# Mutating a minibinder against a RelE/ParE family toxin

The target was a type II toxin-antitoxin system RelE/ParE family toxin from Bacteroidales.

Target sequence, possibly a single domain of the protein: MEIIWEDEASEQLKKIIDFYLQVAGPRTTEKILDKIENTANRLALFPCMGPLESELADLSYTYRSIVTHPHYKIIYRVTEKVIYIVGIWDCRQDPERLKSLITKKKE

Starting minibinder sequence: MSPRRIKLLRQLAEIEATLKALQDTRDRVEAKGKMSGADEVEHGSAAIMFRVFMIMKRSPVLQLQ

Structure prediction before any mutation:
């Protein structure tokens, strides 16, 4: 299956990587990026491996999530041919804010 | 110009700045004959950001790189 990163997910990834480059340097940040990318690539093989995301159950799409290190989860939805990565969520934040992130207007 | 096109042009500019940072590090290493600790950090940071841009959703503008 193909993996597509939606704009919001791409911006969240960029922000996370910028943060770790500033506080931990490139060596540590590379390991974090590797873990995030490897987790996302596994979804192409096992699209339903992430559990359904309960905080998003009332939205029009069926969203799933999967945890990746250090404290993030990848929020995604599965179609017949494509896995859309719609967000990267910091699990230390208030779970109720997750919906606003996914439904945020991207203009 | 549309908001989407403006965003794509902004992303292109960020990629170009990242490539420039990689080139600048290369030029400094050639001038010194070795890579300093600061050069290693700048080069590693730029290389990681380039990987992030390659992961991002592709666009016709970004594929001109």
């Amino acid at each position: 299956m193909e993996i597509i990163w939606e704009d919001e997910a791409s911006e969240q990834l960029k922000k996370i990587i910028d943060f770790y480059l500033q506080v931990a340097g490139p060596r540590t940040t590379e390991k974090i990026l590797d873990k995030i990318e490897n987790t996302a690539n596994r979804l192409a093989l096992f699209p339903c491996m992430g559990p359904l995301e309960s905080e998003l159950a009332d939205l029009s799409y069926t969203y799933r999530s999967i945890v990746t290190h250090p404290h993030y989860k990848i929020i995604y939805r599965v179609t017949e041919k494509v896995i859309y990565i719609v967000g990267i969520w910091d699990c230390r934040q208030d779970p109720e804010r997750l919906k606003s992130l996914i439904t945020k207007k991207k203009e | 110009m549309s908001p989407r096109r403006i965003k794509l042009l902004r992303q292109l500019a960020e990629i170009e700045a990242t490539l420039k940072a990689l080139q600048d590090t290369r030029d400094r290493v050639e001038a010194k004959g070795k890579m300093s600790g600061a050069d290693e950090v700048e080069h590693g940071s730029a290389a990681i950001m380039f990987r992030v841009f390659m992961i991002m959703k592709r666009s016709p503008v970004l594929q001109l790189q």

None of these binders was made or assayed, so every structure and outcome described here is a computed prediction.

## Design 1: R51K and M56R

The mutations R51K and M56R, both in the binder's second helix, weakened predicted binding relative to the starting design. Binder R51 had formed salt bridges with target E30, D34 and E37 while lying against target L33. Binder M56 had rested on target S10 and K14.

The mutant could not be placed on the target with confidence, so its contacts were unknown. Lysine keeps the positive charge but lacks arginine's broad guanidinium group, which can engage several carboxylates at once. An arginine at 56 might also have been repelled by target K14. Either mutation could have been responsible, and the starting design remained the running best.

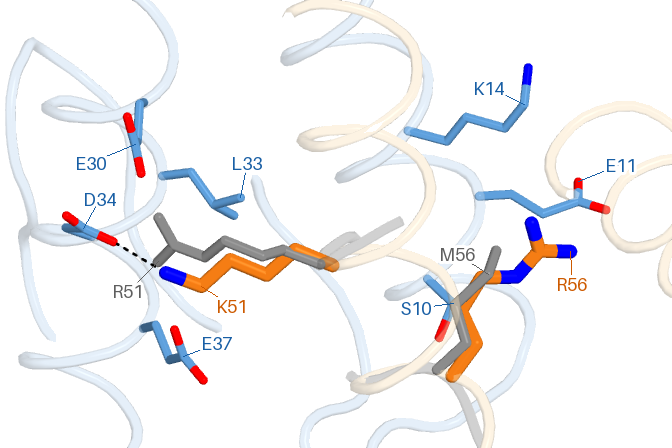
R51K and M56R with target S10, K14, E30, L33, D34 and E37, showing old side chains in gray, new ones in orange and target residues in blue. Here and below, any dashes link polar atoms that lie close in one sampled model; only those that persist from model to model count as bonds in the text.

## Design 2: K7M

Predicted affinity was essentially unchanged by K7M in the first helix. Binder K7 had made a salt bridge with target D7, which uncharged methionine cannot do. The mutant's position was uncertain, but the level outcome suggested that this bridge contributed little. Exposed ion pairs often do, because water competes for both partners. The mutation was not kept.

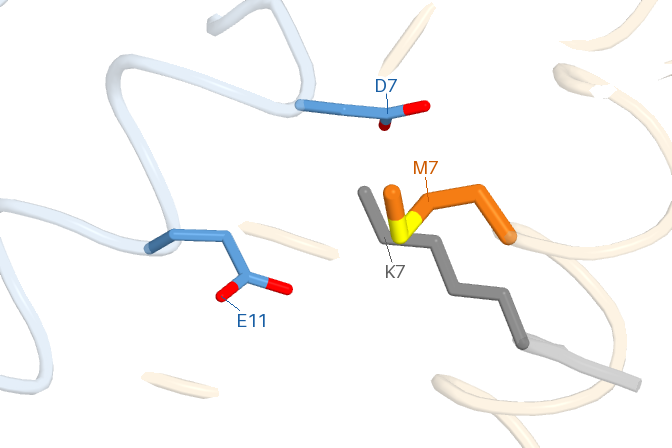
K7M with target D7 and E11.

## Design 3: M49E and K57L

Together, M49E and K57L in the second helix left predicted binding about where it was. Binder M49 had lain across target K14, D18 and L21, whereas binder K57 had no consistent partner. Glutamate at 49 could in principle be attracted by K14 and repelled by D18, but no reliable model of the complex emerged to show either effect. The mutations might also have offset each other. Neither was carried forward.

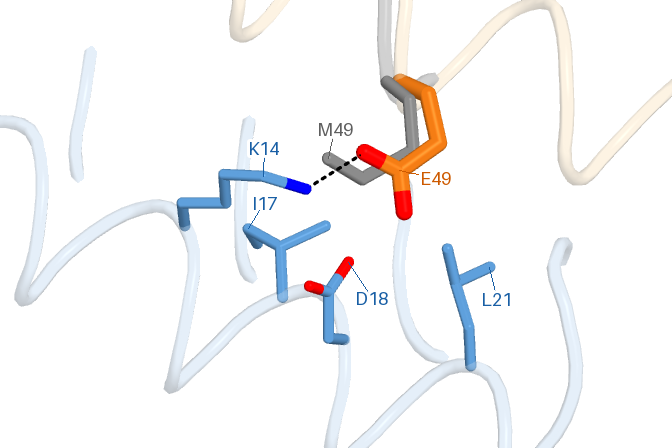
M49E with target K14, I17, D18 and L21.

## Design 4: R51W

With R51W alone, predicted affinity decreased. Tryptophan offered plenty of nonpolar surface for target L33, but no charge for target E30, D34 and E37, and the binding geometry became uncertain. Because this was a single mutation, it tied the loss to position 51. The likely lesson was that bulk could not replace the arginine's salt bridges.

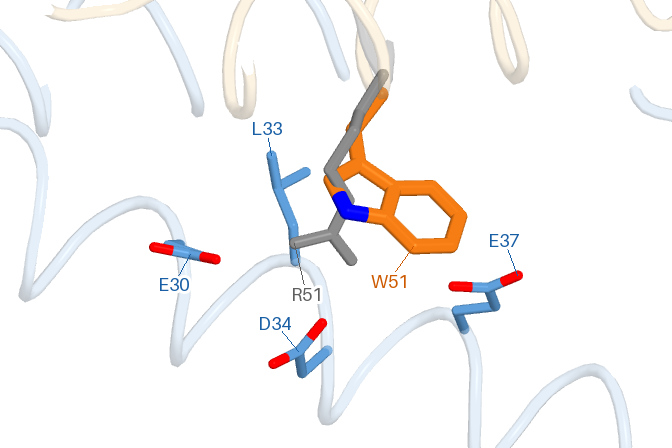
R51W with target E30, L33, D34 and E37.

## Design 5: R4K

R4K, near the start of the first helix, made no appreciable difference to predicted binding. Binder R4 had been paired with target D7, and the shorter lysine held no lasting contact with the target. As in design 2, a salt bridge to D7 appeared dispensable. The starting design stayed in place as the running best.

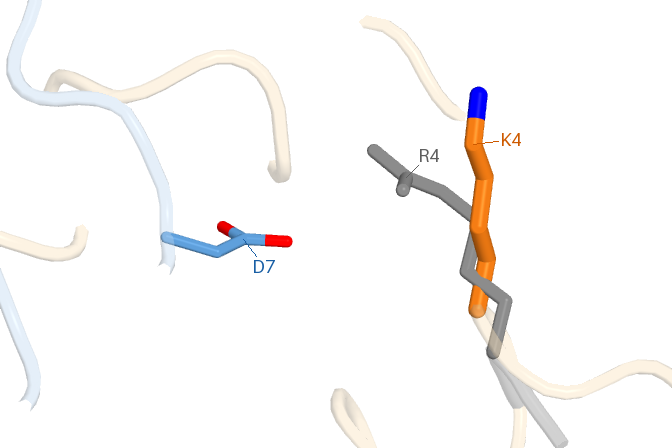
R4K with target D7.

## Design 6: R51V

The R51V design was inferior to the running best by the score, and its placement on the target was unreliable. Valine is short and neutral, so it could not reproduce the arginine's pairing with target E30, D34 and E37. A large and a small nonpolar residue had now both lost ground here, pointing to charge and reach as the probable requirements.

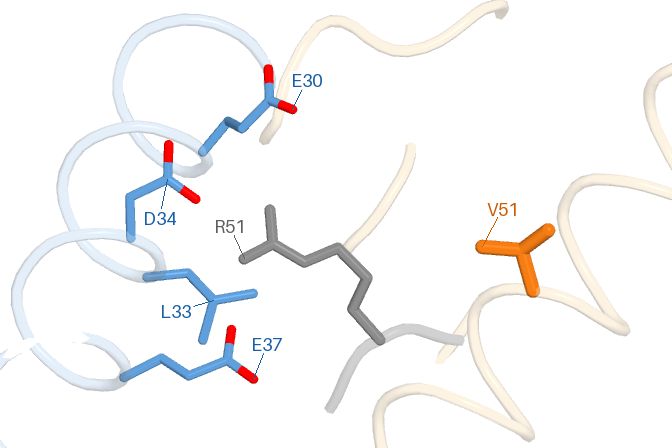
R51V laid onto the earlier design's pose, with target E30, L33, D34 and E37.

## Design 7: V52N

Predicted binding was weaker after V52N in the second helix. Binder V52 had nestled among target L13, I17, L33 and K14, a largely nonpolar setting, since lysine also has a hydrocarbon stem. The mutant gave no dependable arrangement to inspect. Asparagine plausibly suffered because burying an amide costs its hydrogen bonds to water, and these neighbors offered few replacements.

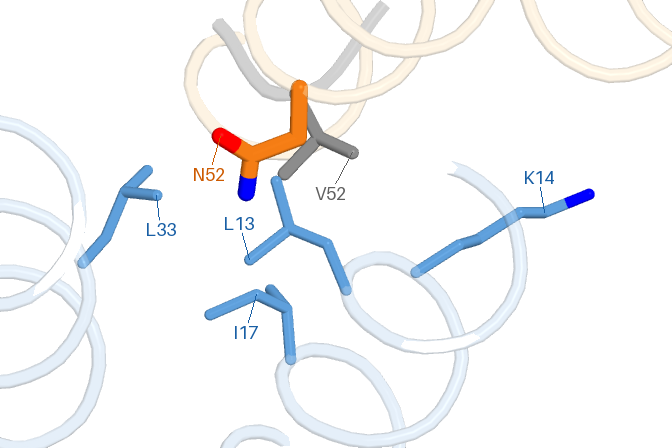
V52N laid onto the earlier design's pose, with target L13, K14, I17 and L33.

## Design 8: I48V and V61E

Combining I48V and V61E, both in the second helix, produced a large increase in predicted affinity. Binder I48 had touched target L21, P26, T29 and E30, while the valine, smaller by one carbon, touched only E30. Position 61 had no persistent target contact as either valine or glutamate. Elsewhere, binder Q11 gained a hydrogen bond to target D7, and binder L62 settled against target I4.

The mutated side chains thus made fewer contacts in a design that fared much better. A smaller residue at 48 may have let the helix sit more comfortably, or glutamate may have suited an exposed position better than valine. Neither mutation was tried alone, so the credit could not be divided. Both were kept, and this design became the running best.

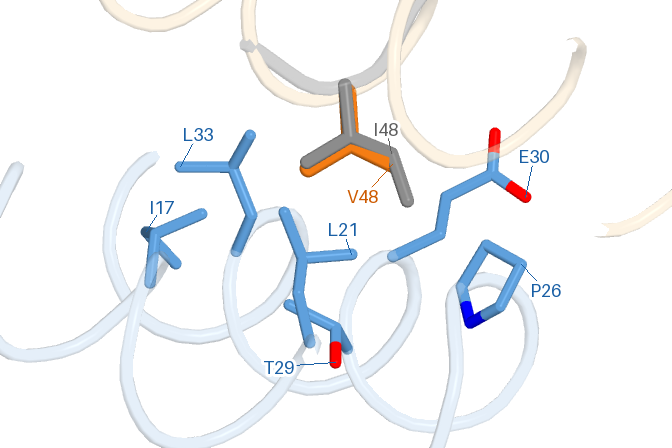
I48V with target I17, L21, P26, T29, E30 and L33.

## Design 9: I55Y and R58K

Against the new running best, I55Y with R58K in the second helix lowered predicted affinity. Tyrosine kept binder I55's contacts with target W5, L13 and E37 and added a hydrogen bond to E37. Lysine, however, did not maintain the salt bridge that binder R58 had made with target E2.

The surroundings shifted too. Binder S59 met target D7, and binder P60 met target I4 and E6, while the Q11 hydrogen bond and L62 contact from design 8 disappeared. The lost bridge or the rearrangement could have outweighed the new hydrogen bond. Both mutations were dropped.

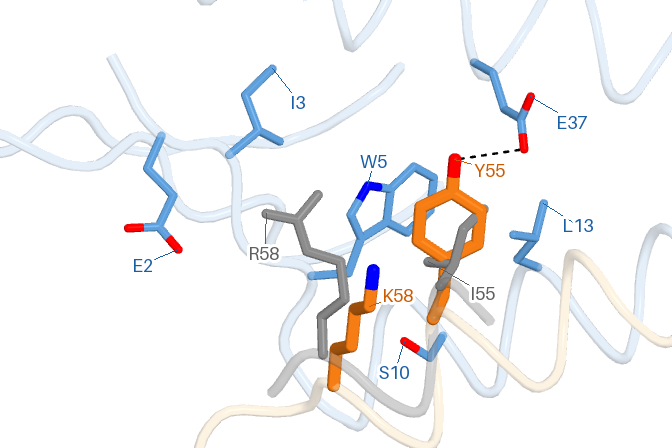
I55Y and R58K with target E2, W5, S10, L13 and E37.

## Design 10: K32L

K32L in the first helix made predicted binding much weaker. Binder K32 had no regular contact with the target, yet the mutant could no longer be positioned confidently. Interface contacts did not explain this result. An effect on the binder's own fold was possible but not demonstrated.

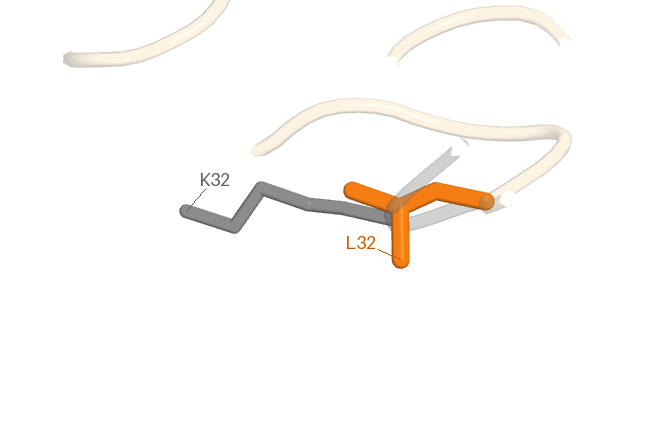
K32L, with no target residue close enough to be drawn.

## Design 11: M56F

Predicted affinity decreased sharply with M56F. In the running best, binder M56 lay against target S10, and the mutant yielded no trustworthy complex. Methionine is slender and flexible, whereas phenylalanine carries a rigid ring that may not have fitted against the target helix. Design 1 had also fared worse with a larger residue here, although its other mutation clouded that comparison.

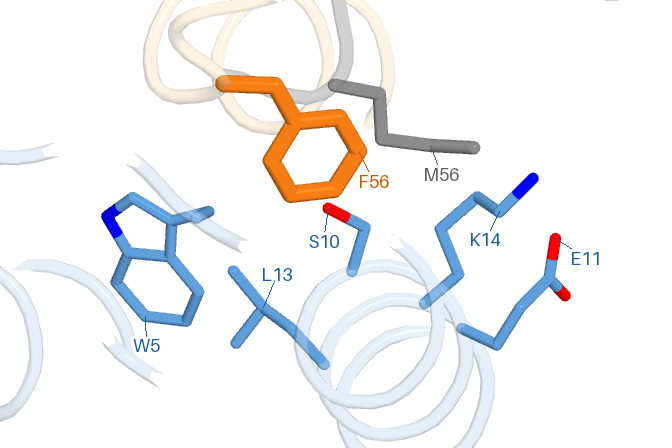
M56F with target W5, S10, E11, L13 and K14.

## Design 12: R51Y and I55H

The design carrying R51Y and I55H was far inferior by the score, and how it would meet the target was unclear. Tyrosine removed the charge that had paired with target E30, D34 and E37. Histidine put a polar ring where binder I55 had fitted against target W5, L13 and E37. Earlier results made position 51 a likely contributor, but the histidine's share was unknown.

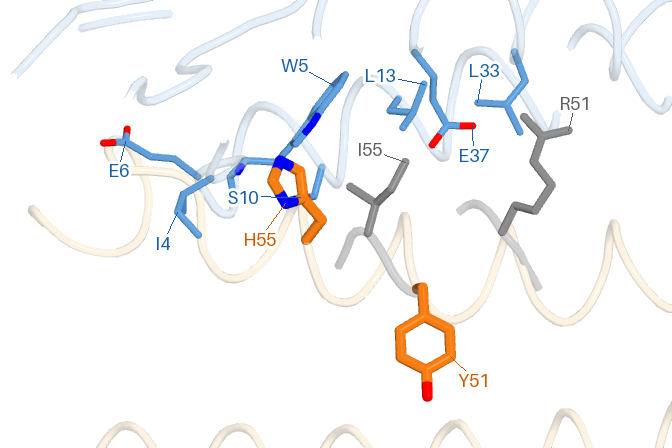
R51Y and I55H laid onto the earlier design's pose, with target W5, S10, L13, L33 and E37.

## Design 13: V48F

A large decrease in predicted affinity followed V48F. Binder V48 had rested against target E30, and no convincing placement was found with phenylalanine. Valine had been part of the gain over isoleucine in design 8, so one consistent reading was that this site had little room. An aromatic ring might have held the helices apart.

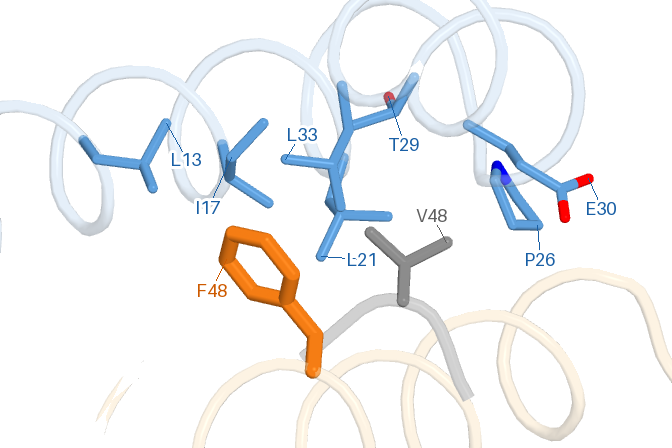
V48F laid onto the earlier design's pose, with target I17, L21, P26, T29, E30 and L33.

## Design 14: S45M and R58W

Predicted binding was far weaker with S45M and R58W in the second helix. Binder S45 had touched target L21, and methionine extended that contact to target P26. Tryptophan gave up binder R58's salt bridge with target E2 without finding a stable partner.

Binder P60 moved against target I4, and binder E61 came up against target D7, bringing negative charges together. The hydrogen bond from binder Q11 was lost, and binder V52 and I55 both left target L13. This looked like an unfavorable repositioning of the helix. Design 9 had also lost the E2 bridge and shifted nearby, which implicated R58 without isolating it.

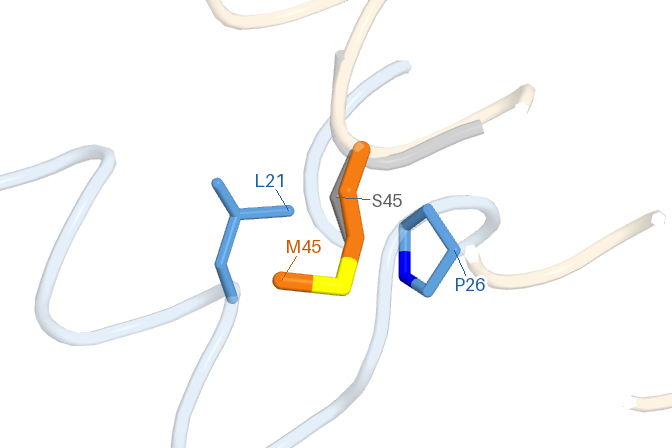
S45M with target L21 and P26.

## Design 15: R26M

R26M in the first helix strengthened predicted binding. Neither the arginine nor the methionine held a contact with the target, and the only change noted at the interface was that binder V52 no longer touched target L13. The contacts therefore did not account for the gain, which may have arisen within the binder. R26M joined I48V and V61E in the new running best.

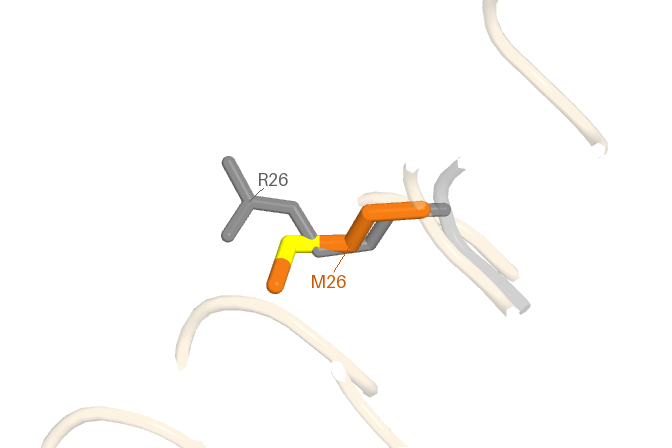
R26M, which has no target residue near enough to appear.

## Design 16: E40D and V52T

Pairing E40D with V52T, both in the second helix, decreased predicted affinity. Binder E40 had formed a salt bridge with target R27, which the shorter aspartate did not sustain. Binder V52 had contacted target K14 and I17, whereas threonine contacted L13 instead. Binder M49 picked up a contact with I17.

Threonine resembles valine in shape but swaps a methyl group for a hydroxyl. Like asparagine in design 7, it may have been too polar for the site, though the lost bridge could also have explained the decline. Neither mutation was retained.

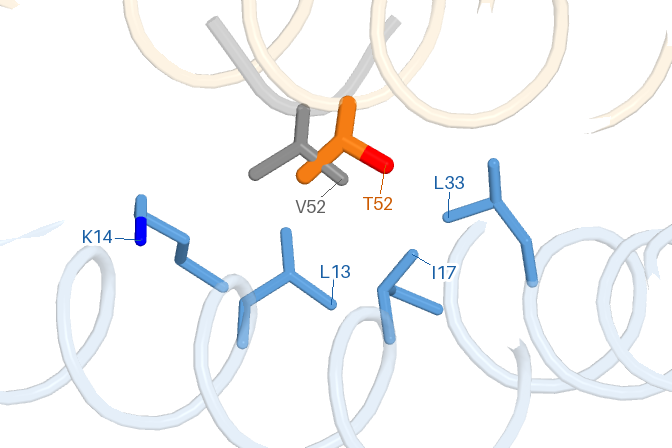
V52T with target L13, K14, I17 and L33.

## Design 17: R51E

The charge reversal R51E greatly weakened predicted binding. Glutamate still lay against target L33, but it now brought a negative charge close to target E30, D34 and E37, the arginine's former partners. With the nonpolar contact preserved and attraction turned to repulsion, this was the clearest sign that charge mattered at position 51.

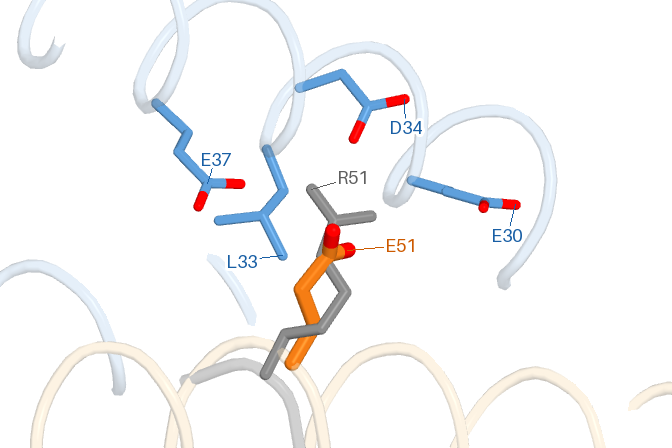
R51E with target E30, L33, D34 and E37.

## Design 18: E40P and V52G

E40P together with V52G was markedly inferior by the score. Proline lost binder E40's bridge to target R27. Glycine only grazed target L13, I17 and L33, where valine had pressed against K14 and I17. A new contact between binder V48 and target T29 was not enough to compensate.

Removing the valine side chain probably left nonpolar surface poorly covered. Proline and glycine also tend to destabilize helices, so either mutation could have added a folding cost. The running best was unchanged.

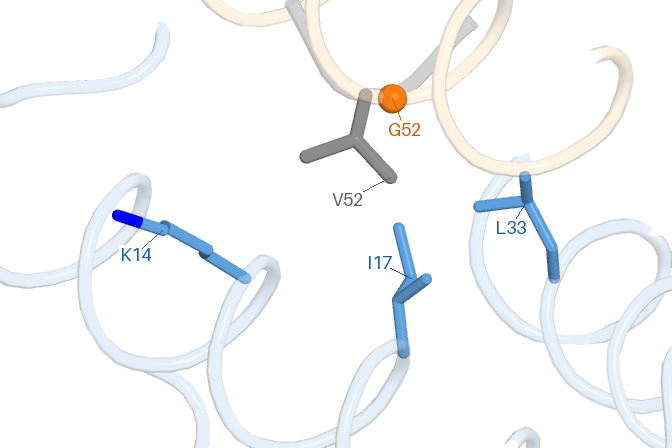
V52G with target K14, I17 and L33.

## The final design

Design 15, carrying R26M, I48V and V61E, was the best overall. Its predicted binding was far stronger than that of the starting design, and its interface was modelled with confidence.

Final sequence: MSPRRIKLLRQLAEIEATLKALQDTMDRVEAKGKMSGADEVEHGSAAVMFRVFMIMKRSPELQLQ

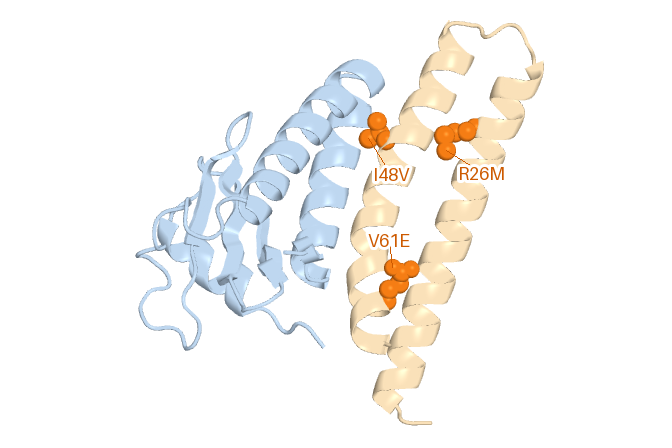
The final complex, with the target in pale blue, the binder in pale orange and side chains that differ from the start as orange spheres.

## What this target wants from a binder

The predictions favored an interface carried mainly by the binder's second helix. The best-supported feature was arginine at 51, facing target E30, D34 and E37. Neutral and acidic replacements lost ground, as did lysine when combined with M56R.

Around it, the predictions favored modest nonpolar side chains: valine at 48 against target E30, valine at 52 against target K14 and I17, isoleucine at 55 against target W5 and L13, and methionine at 56 against target S10. Phenylalanine at 48 or 56 and asparagine at 52 were each unfavorable alone. The evidence against threonine or glycine at 52, and rings at 55, came only from paired mutations.

Toward the edges, the favored design had binder E40 paired with target R27 and binder R58 with target E2, although neither bridge was tested in isolation. Binder Q11 and S59 hydrogen-bonded to target D7, and binder L62 covered target I4, while the starting bridges from binder R4 and K7 seemed expendable. Away from the interface, the predictions favored methionine at binder position 26 and keeping lysine at 32 over leucine, for reasons the contacts did not reveal.